Researcher: The target is a bacterial HicB-like antitoxin domain-containing protein.

Target sequence: MKFKVIVHTAEEGGYWAEVPALPGCITEGDTWEELIVNLQDAIQGWLEVANNISTQESEDKIIEITV

Starting minibinder: SKEEMFEIAVAGLEEYVEPREKELLKIAKKYGLSEKEIKEKVEEIYNLLVKNQRKSFRSIDSERYFNSIMEGAETLLELLYNEVIKKIQ

Predicted starting complex, target first:
């Protein structure tokens, strides 16, 4: 799965970034390579929190799939 | 200072989260839902939003950075609110 990311140049060098599809999913990096790693971690963390919220008990069948 | 801007952003997030947590806890108490689970999920939302921030702030546009965090709080707390409402219907 791919996410669009808005990358900003930081004042003291390096980058910060936000993920429009995932409000509040932001991170920083000193280098482009560090930023990419941090983005992957931030997206995963955001989705884990959202998934934990949405997995509250229901009468319907709840399954887990990996994407 | 950059540390002061980070502390202001965290305080703003707390001011947004606190009353909404209280409302969710009132609903939980009224309808017999777990207050502990709600507190834990609110804490997870808060920690997610704080964890992804660096204390030194690197942004020239700290207002945009702060607004992005607040949009996250709104989105995730609304998601939690909707899940809580489903349980009482």
């Amino acid at each position: 799965m791919k996410f669009k990311v808005i990358v900003h140049t930081a004042e003291e060098g390096g980058y910060w970034a936000e993920v429009p599809a995932l409000p509040g999913c932001i991170t920083e990096g000193d280098t482009w390579e560090e930023l990419i790693v941090n983005l992957q971690d931030a997206i995963q963390g955001w989705l884990e929190v959202a998934n934990n919220i949405s997995t509250q008990e229901s009468e319907d069948k709840i399954i887990e799939i990996t994407v | 200072s950059k540390e002061e801007m980070f502390e202001i952003a965290v305080a703003g997030l707390e001011e947004y989260v606190e009353p909404r947590e209280k409302e969710l806890l009132k609903i939980a108490k009224k309808y017999g839902l777990s207050e502990k689970e709600i507190k834990e999920k609110v804490e997870e939302i808060y920690n997610l939003l704080v964890k992804n921030q660096r204390k030194s702030f690197r942004s020239i546009d700290s207002e945009r950075y702060f607004n992005s965090i607040m949009e996250g709080a709104e989105t995730l707390l609304e998601l939690l609110y909707n899940e809580v409402i489903k349980k009482i219907q």

Modeller: All structures and binding outcomes here are computed, not measured.

Researcher: Is K2L with R58K and I69A harmful or helpful?

Modeller: Neither, the predictions suggest. Binder R58 loses its salt bridges to target E28 and D30, and shortening I69 removes its contact with target I26. Position 2 has no stable contact either way. New packing elsewhere may compensate. The starting binder remains the parent sequence.

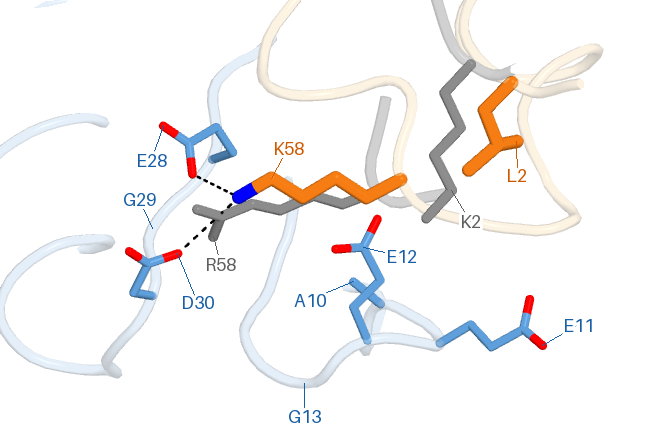
R58K and K2L, with old side chains gray, new ones orange, and target residues including E12, E28 and D30 blue. The close-ups each come from a single predicted structure, whose polar contacts are dashed; some don't hold up in repeat predictions, and the text doesn't count them.

Researcher: Are L48A, T75K and K87E bad news for binding?

Modeller: Yes, predicted binding falls. Binder L48 covers target G45, W46 and V49, whereas alanine reaches only V49. K75 moves from target P23 to W46, and E87 puts negative charge beside target E57. Lost packing and repulsion could both contribute.

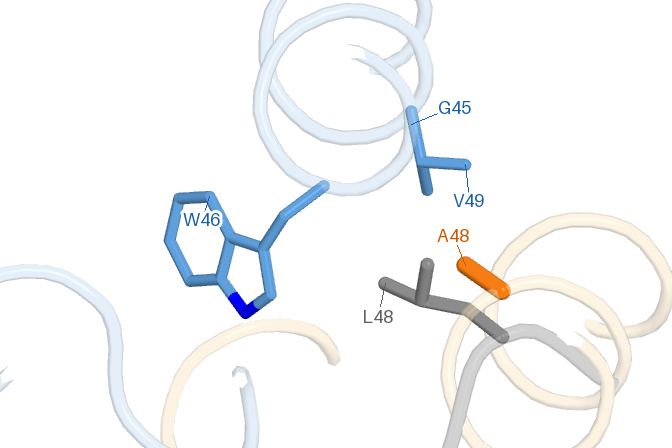
L48A beside target G45, W46 and V49.

Researcher: Are R54A, E71K and E83R likely to strengthen binding?

Modeller: No, probably neutral. Binder K71 settles against target P23, while R83 trades packing on target I53 and S54 for a hydrogen bond to the Q56 backbone. Position 54 stays off the interface.

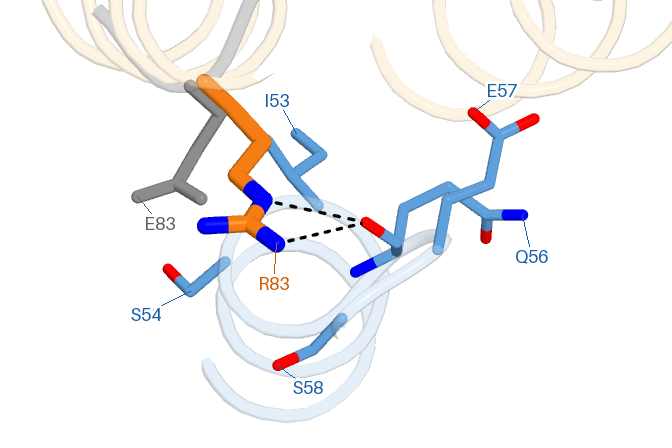
E83R beside target I53, S54 and Q56.

Researcher: I only have budget for designs that improve binding. Does N52W with I69A qualify?

Modeller: It doesn't; modelled binding goes down, although the tryptophan lies against target G24, C25, A42 and W46. Binder position 69 again lets go of target I26, and R64 leaves target H8. I69A is tolerated in the first design, so the bulky ring may fit poorly, but neither swap is isolated.

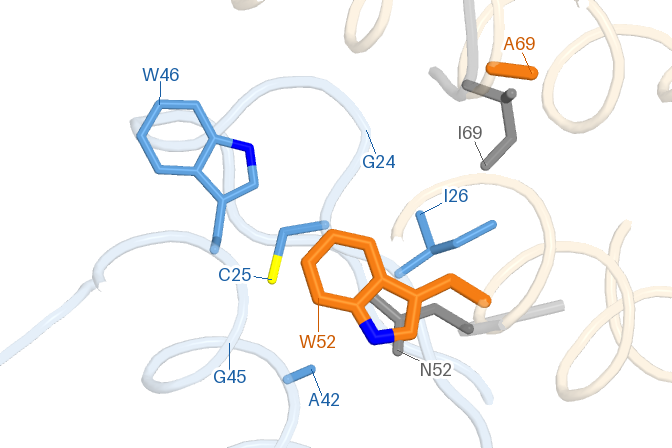
N52W and I69A with target G24, I26, A42 and W46.

Researcher: Is combining N52Q, R54K and R58K harmful or helpful?

Modeller: Apparently neither, as computed. Binder Q52 only grazes the target, and K54 has no lasting contact. K58 again gives up the salt bridges to target E28 and D30, suggesting they are dispensable.

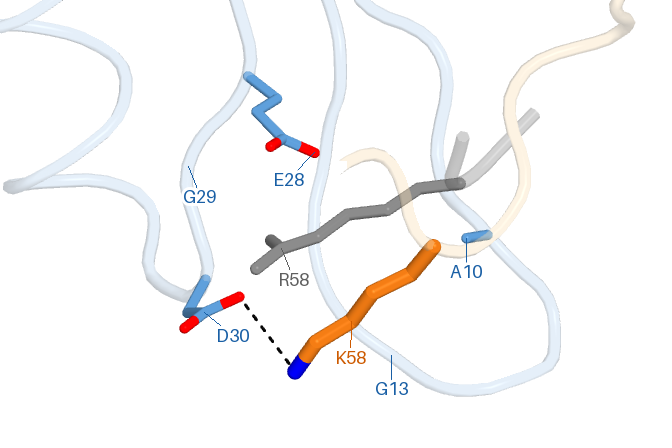
R58K near target E28 and D30.

Researcher: Is the design with E44Q, Y65A and G72N bad news?

Modeller: Yes, predicted binding is far worse, and the binder cannot be placed reliably. In the parent sequence, Y65 rests on target W16 and I26, G72 lies near target P23 and G24, and E44 is peripheral. Removing the aromatic ring or crowding the glycine's space could explain the drop.

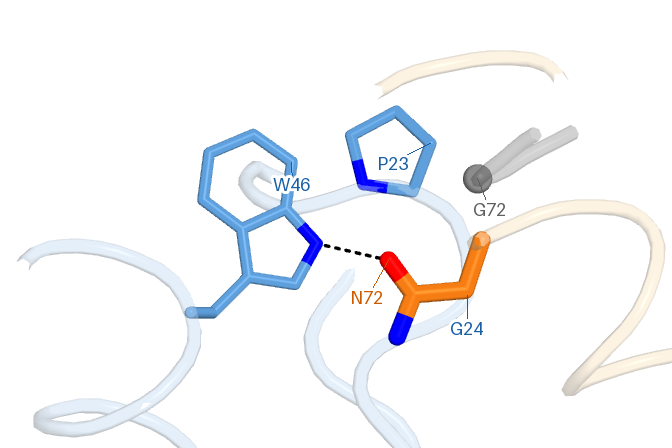
G72N near target P23, G24 and W46.

Researcher: Are I45A, R58V and R64L likely to strengthen binding?

Modeller: No, they probably weaken it. Binder A45 scarcely reaches target I53, which isoleucine packs against. V58 and L64 meet target A10 and W16, respectively, but the arginines' salt bridges are gone.

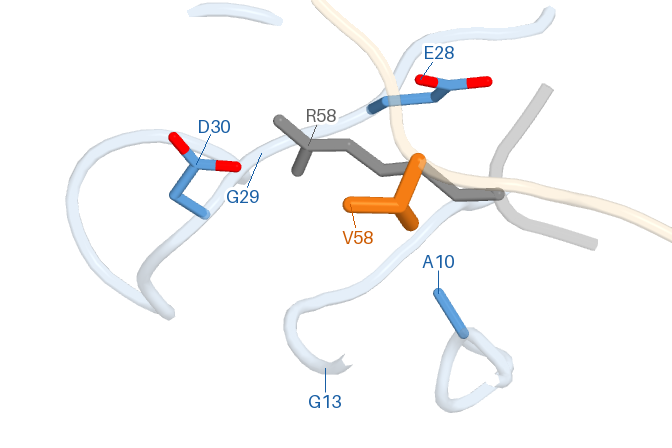
R58V near target A10, E28 and D30.

Researcher: Does S59I with R64L qualify for my budget?

Modeller: It doesn't; predicted binding is flat. Both new side chains contact target W16, perhaps offsetting binder R64's lost contacts with target H8 and E18. Tolerance of R64L here hints that I45A or R58V contributes to the previous decline.

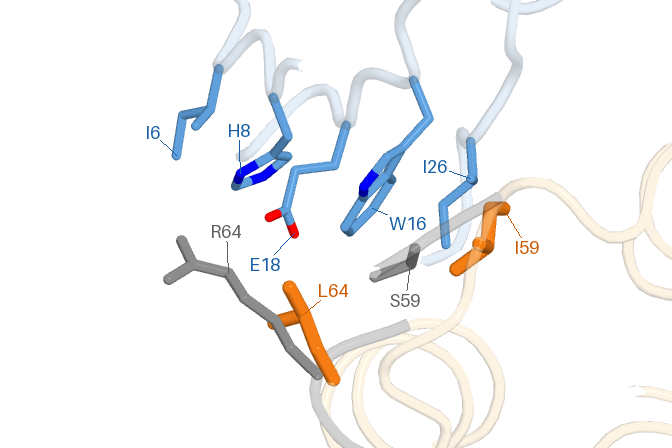
S59I and R64L with target H8, W16 and E18.

Researcher: Is S62P with L79M harmful or helpful?

Modeller: Helpful, according to the predictions, so this becomes the parent sequence. Binder M79 covers target A50 and I53 as leucine does. P62 has no stable target contact, though proline might steady the start of the third helix. Elsewhere, binder S59 gains target E28, and K87 hydrogen-bonds to the target's E57 backbone.

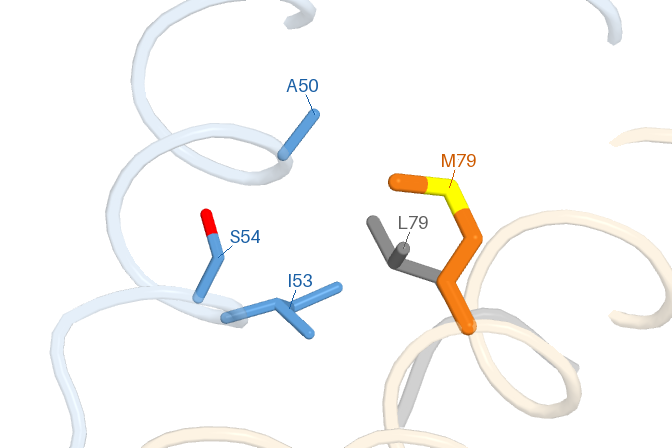
L79M beside target A50, I53 and S54.

Researcher: Are I45D, I60N and L80S bad news for binding?

Modeller: Yes, the predicted loss is large, with no trustworthy bound arrangement. In the parent sequence, I45 and L80 press against target I53, while I60 spans target W16, I26, T27 and E28. Making all three polar presumably strips away hydrophobic packing at both patches.

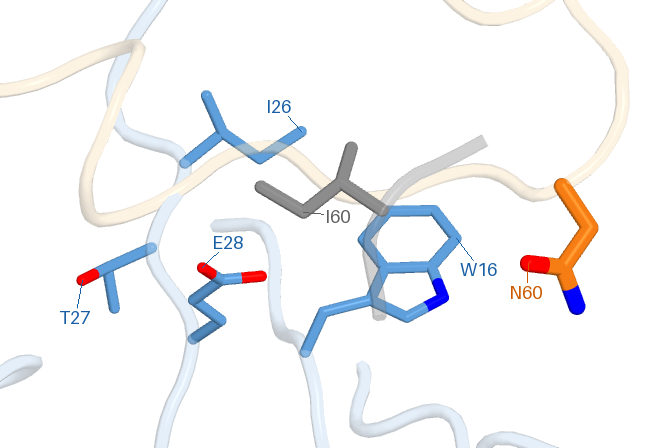
I60N overlaid on the parent's pose, with target W16, I26, T27 and E28.

Researcher: Are R20Y, K39E and R54K likely to strengthen binding?

Modeller: No, probably neutral. None of these binder positions consistently touches the target, before or after.

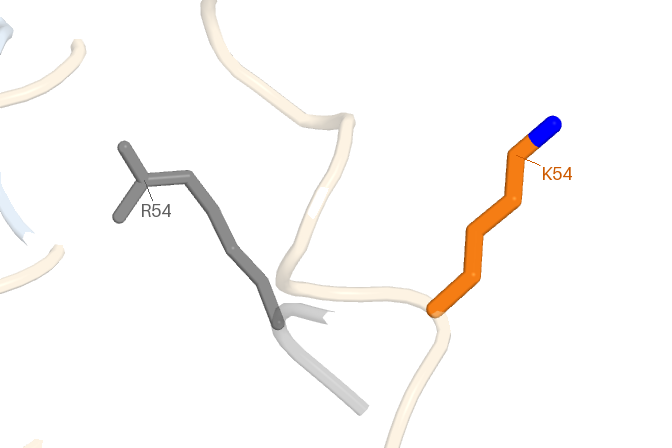
R54K, with the old binder overlaid on the new pose and no target residue close enough to draw.

Researcher: Do S34N, E40K and R54K earn a place in my budget?

Modeller: They don't; computed binding is about level. These swaps also lie outside the interface.

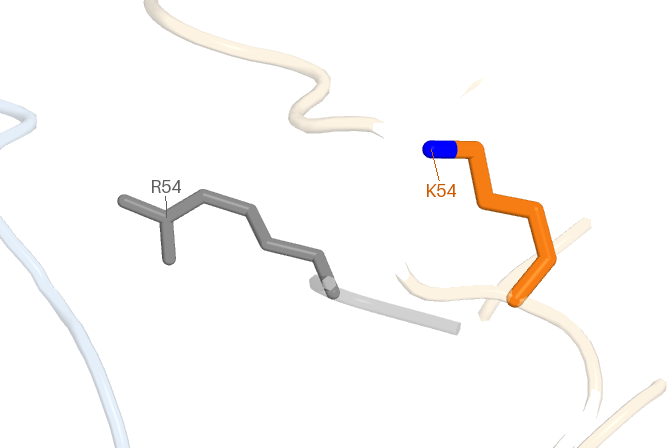
R54K, with the old binder superimposed on the new pose and no target residue in range.

Researcher: Is combining K39E, R54K and M79L harmful or helpful?

Modeller: Neither, as modelled. The first two make no stable contact, and the restored leucine still covers target A50 and I53. Either side chain seems adequate there, which points indirectly to S62P for the earlier gain.

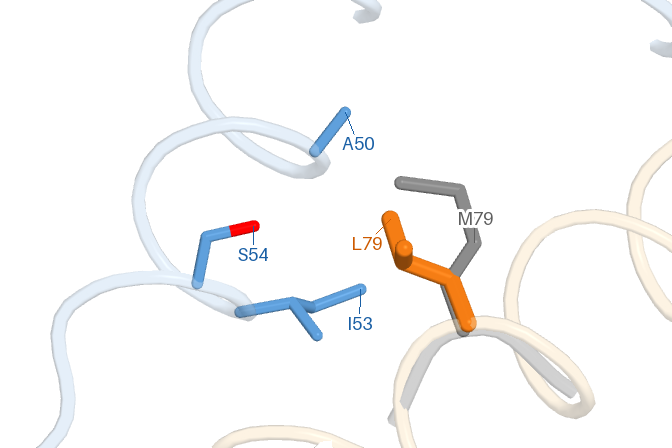
M79L beside target A50, I53 and S54.

Researcher: Are E44K, I60K and K87E bad news?

Modeller: Yes, binding is expected to weaken. Binder K60 abandons the patch around target W16 and I26 for A10, and E87 loses the backbone hydrogen bond to target E57 while sitting near its like charge. Position 44 only brushes target V49 and N52 either way.

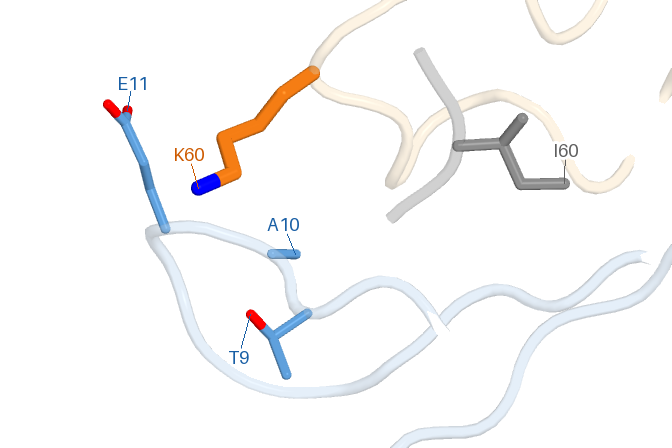
I60K near target T9, A10 and E11, with the old binder overlaid on the new pose.

Researcher: Is L48V with K87R likely to strengthen binding?

Modeller: No, probably neutral. Binder V48 loses target W46 but keeps G45 and V49, preserving more packing than alanine does. R87 hydrogen-bonds to target Q56 in place of the E57 backbone.

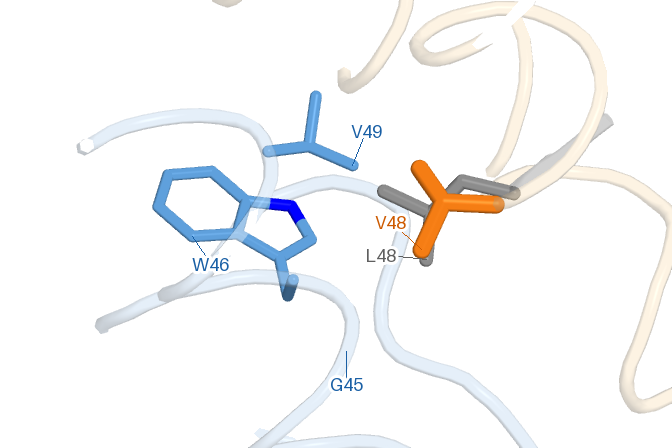
L48V beside target G45, W46 and V49.

Researcher: Does the design with N52L, Q53H and S59A qualify for my budget?

Modeller: It qualifies; predicted binding goes up, making it the parent sequence. Two previously unengaged positions on the binder's second helix join in: L52 meets target A42, and H53 meets target G24 and I26. A59 shifts from target W16 and E28 to A10. The added nonpolar coverage may help, though no swap can be singled out.

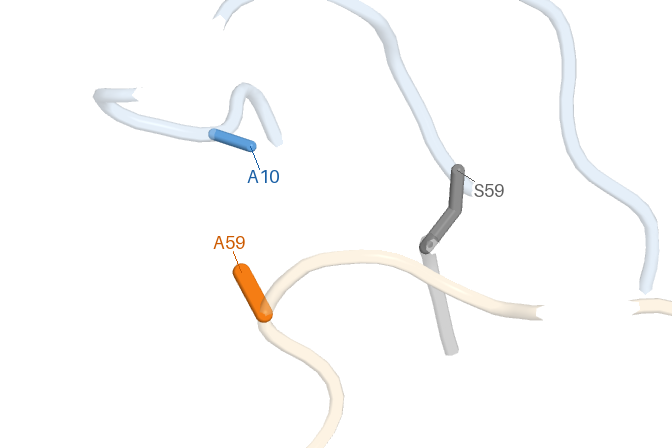
S59A near target A10, with the old binder overlaid on the new pose.

Researcher: Is combining E44K, S56A and I60M harmful or helpful?

Modeller: Helpful, the predictions indicate, and the swaps are kept. Binder A56 nestles against target T27 and E28, where serine only skims E28, and binder K55 gains a salt bridge to that glutamate. M60 keeps target W16, while K44 loosens contact with target V49. E44K also appears in the weaker I60K design, so keeping position 60 hydrophobic plausibly matters more.

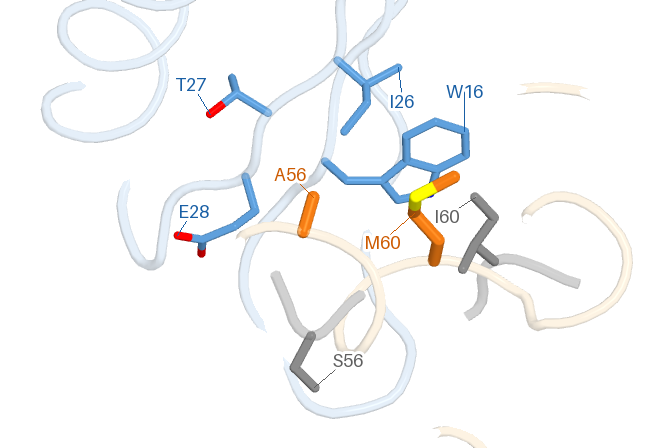
S56A and I60M with target W16, I26, T27 and E28, the old binder overlaid on the new pose.

Researcher: Which design is best overall?

Modeller: That one, with far better predicted binding than the start and a confidently modelled interface. It carries E44K, N52L, Q53H, S56A, S59A, I60M, S62P and L79M.

Final sequence: SKEEMFEIAVAGLEEYVEPREKELLKIAKKYGLSEKEIKEKVEKIYNLLVKLHRKAFRAMDPERYFNSIMEGAETLLEMLYNEVIKKIQ

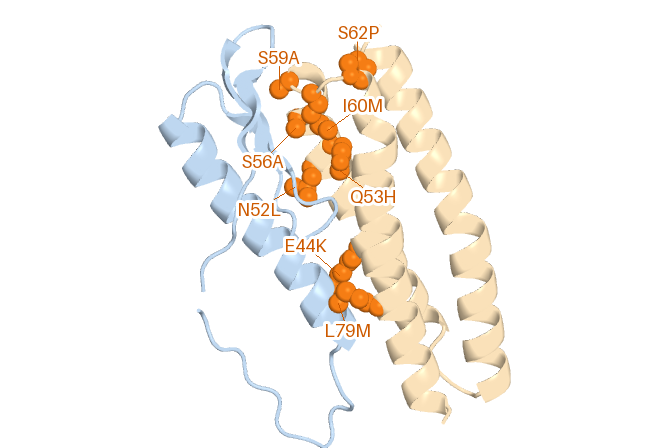
The final complex, with the target pale blue, the binder pale orange and changed side chains as orange spheres.

Researcher: What does this target want from a binder?

Modeller: The predictions favor broad hydrophobic coverage. Binder I45, L48, L76, M79 and L80 cover the target helix bearing W46, V49, A50 and I53, with valine tolerated at 48 and leucine at 79. Binder L49, L52 and H53 cover target G24, I26 and A42. A small A56 suits target T27 and E28, and isoleucine or methionine at binder position 60 suits target W16. Binder K2, K55 and R64 add salt bridges to target E12, E28 and E18, though individual bridges seem negotiable.

Because the swaps come in groups, the warnings are inferences. The predictions disfavor designs with alanine at binder positions 45, 48 or 65, polar replacements at 45, 60 or 80, tryptophan at 52, asparagine in place of G72, or glutamate at 87 beside target E57. Changing charges away from the interface offers little predicted benefit.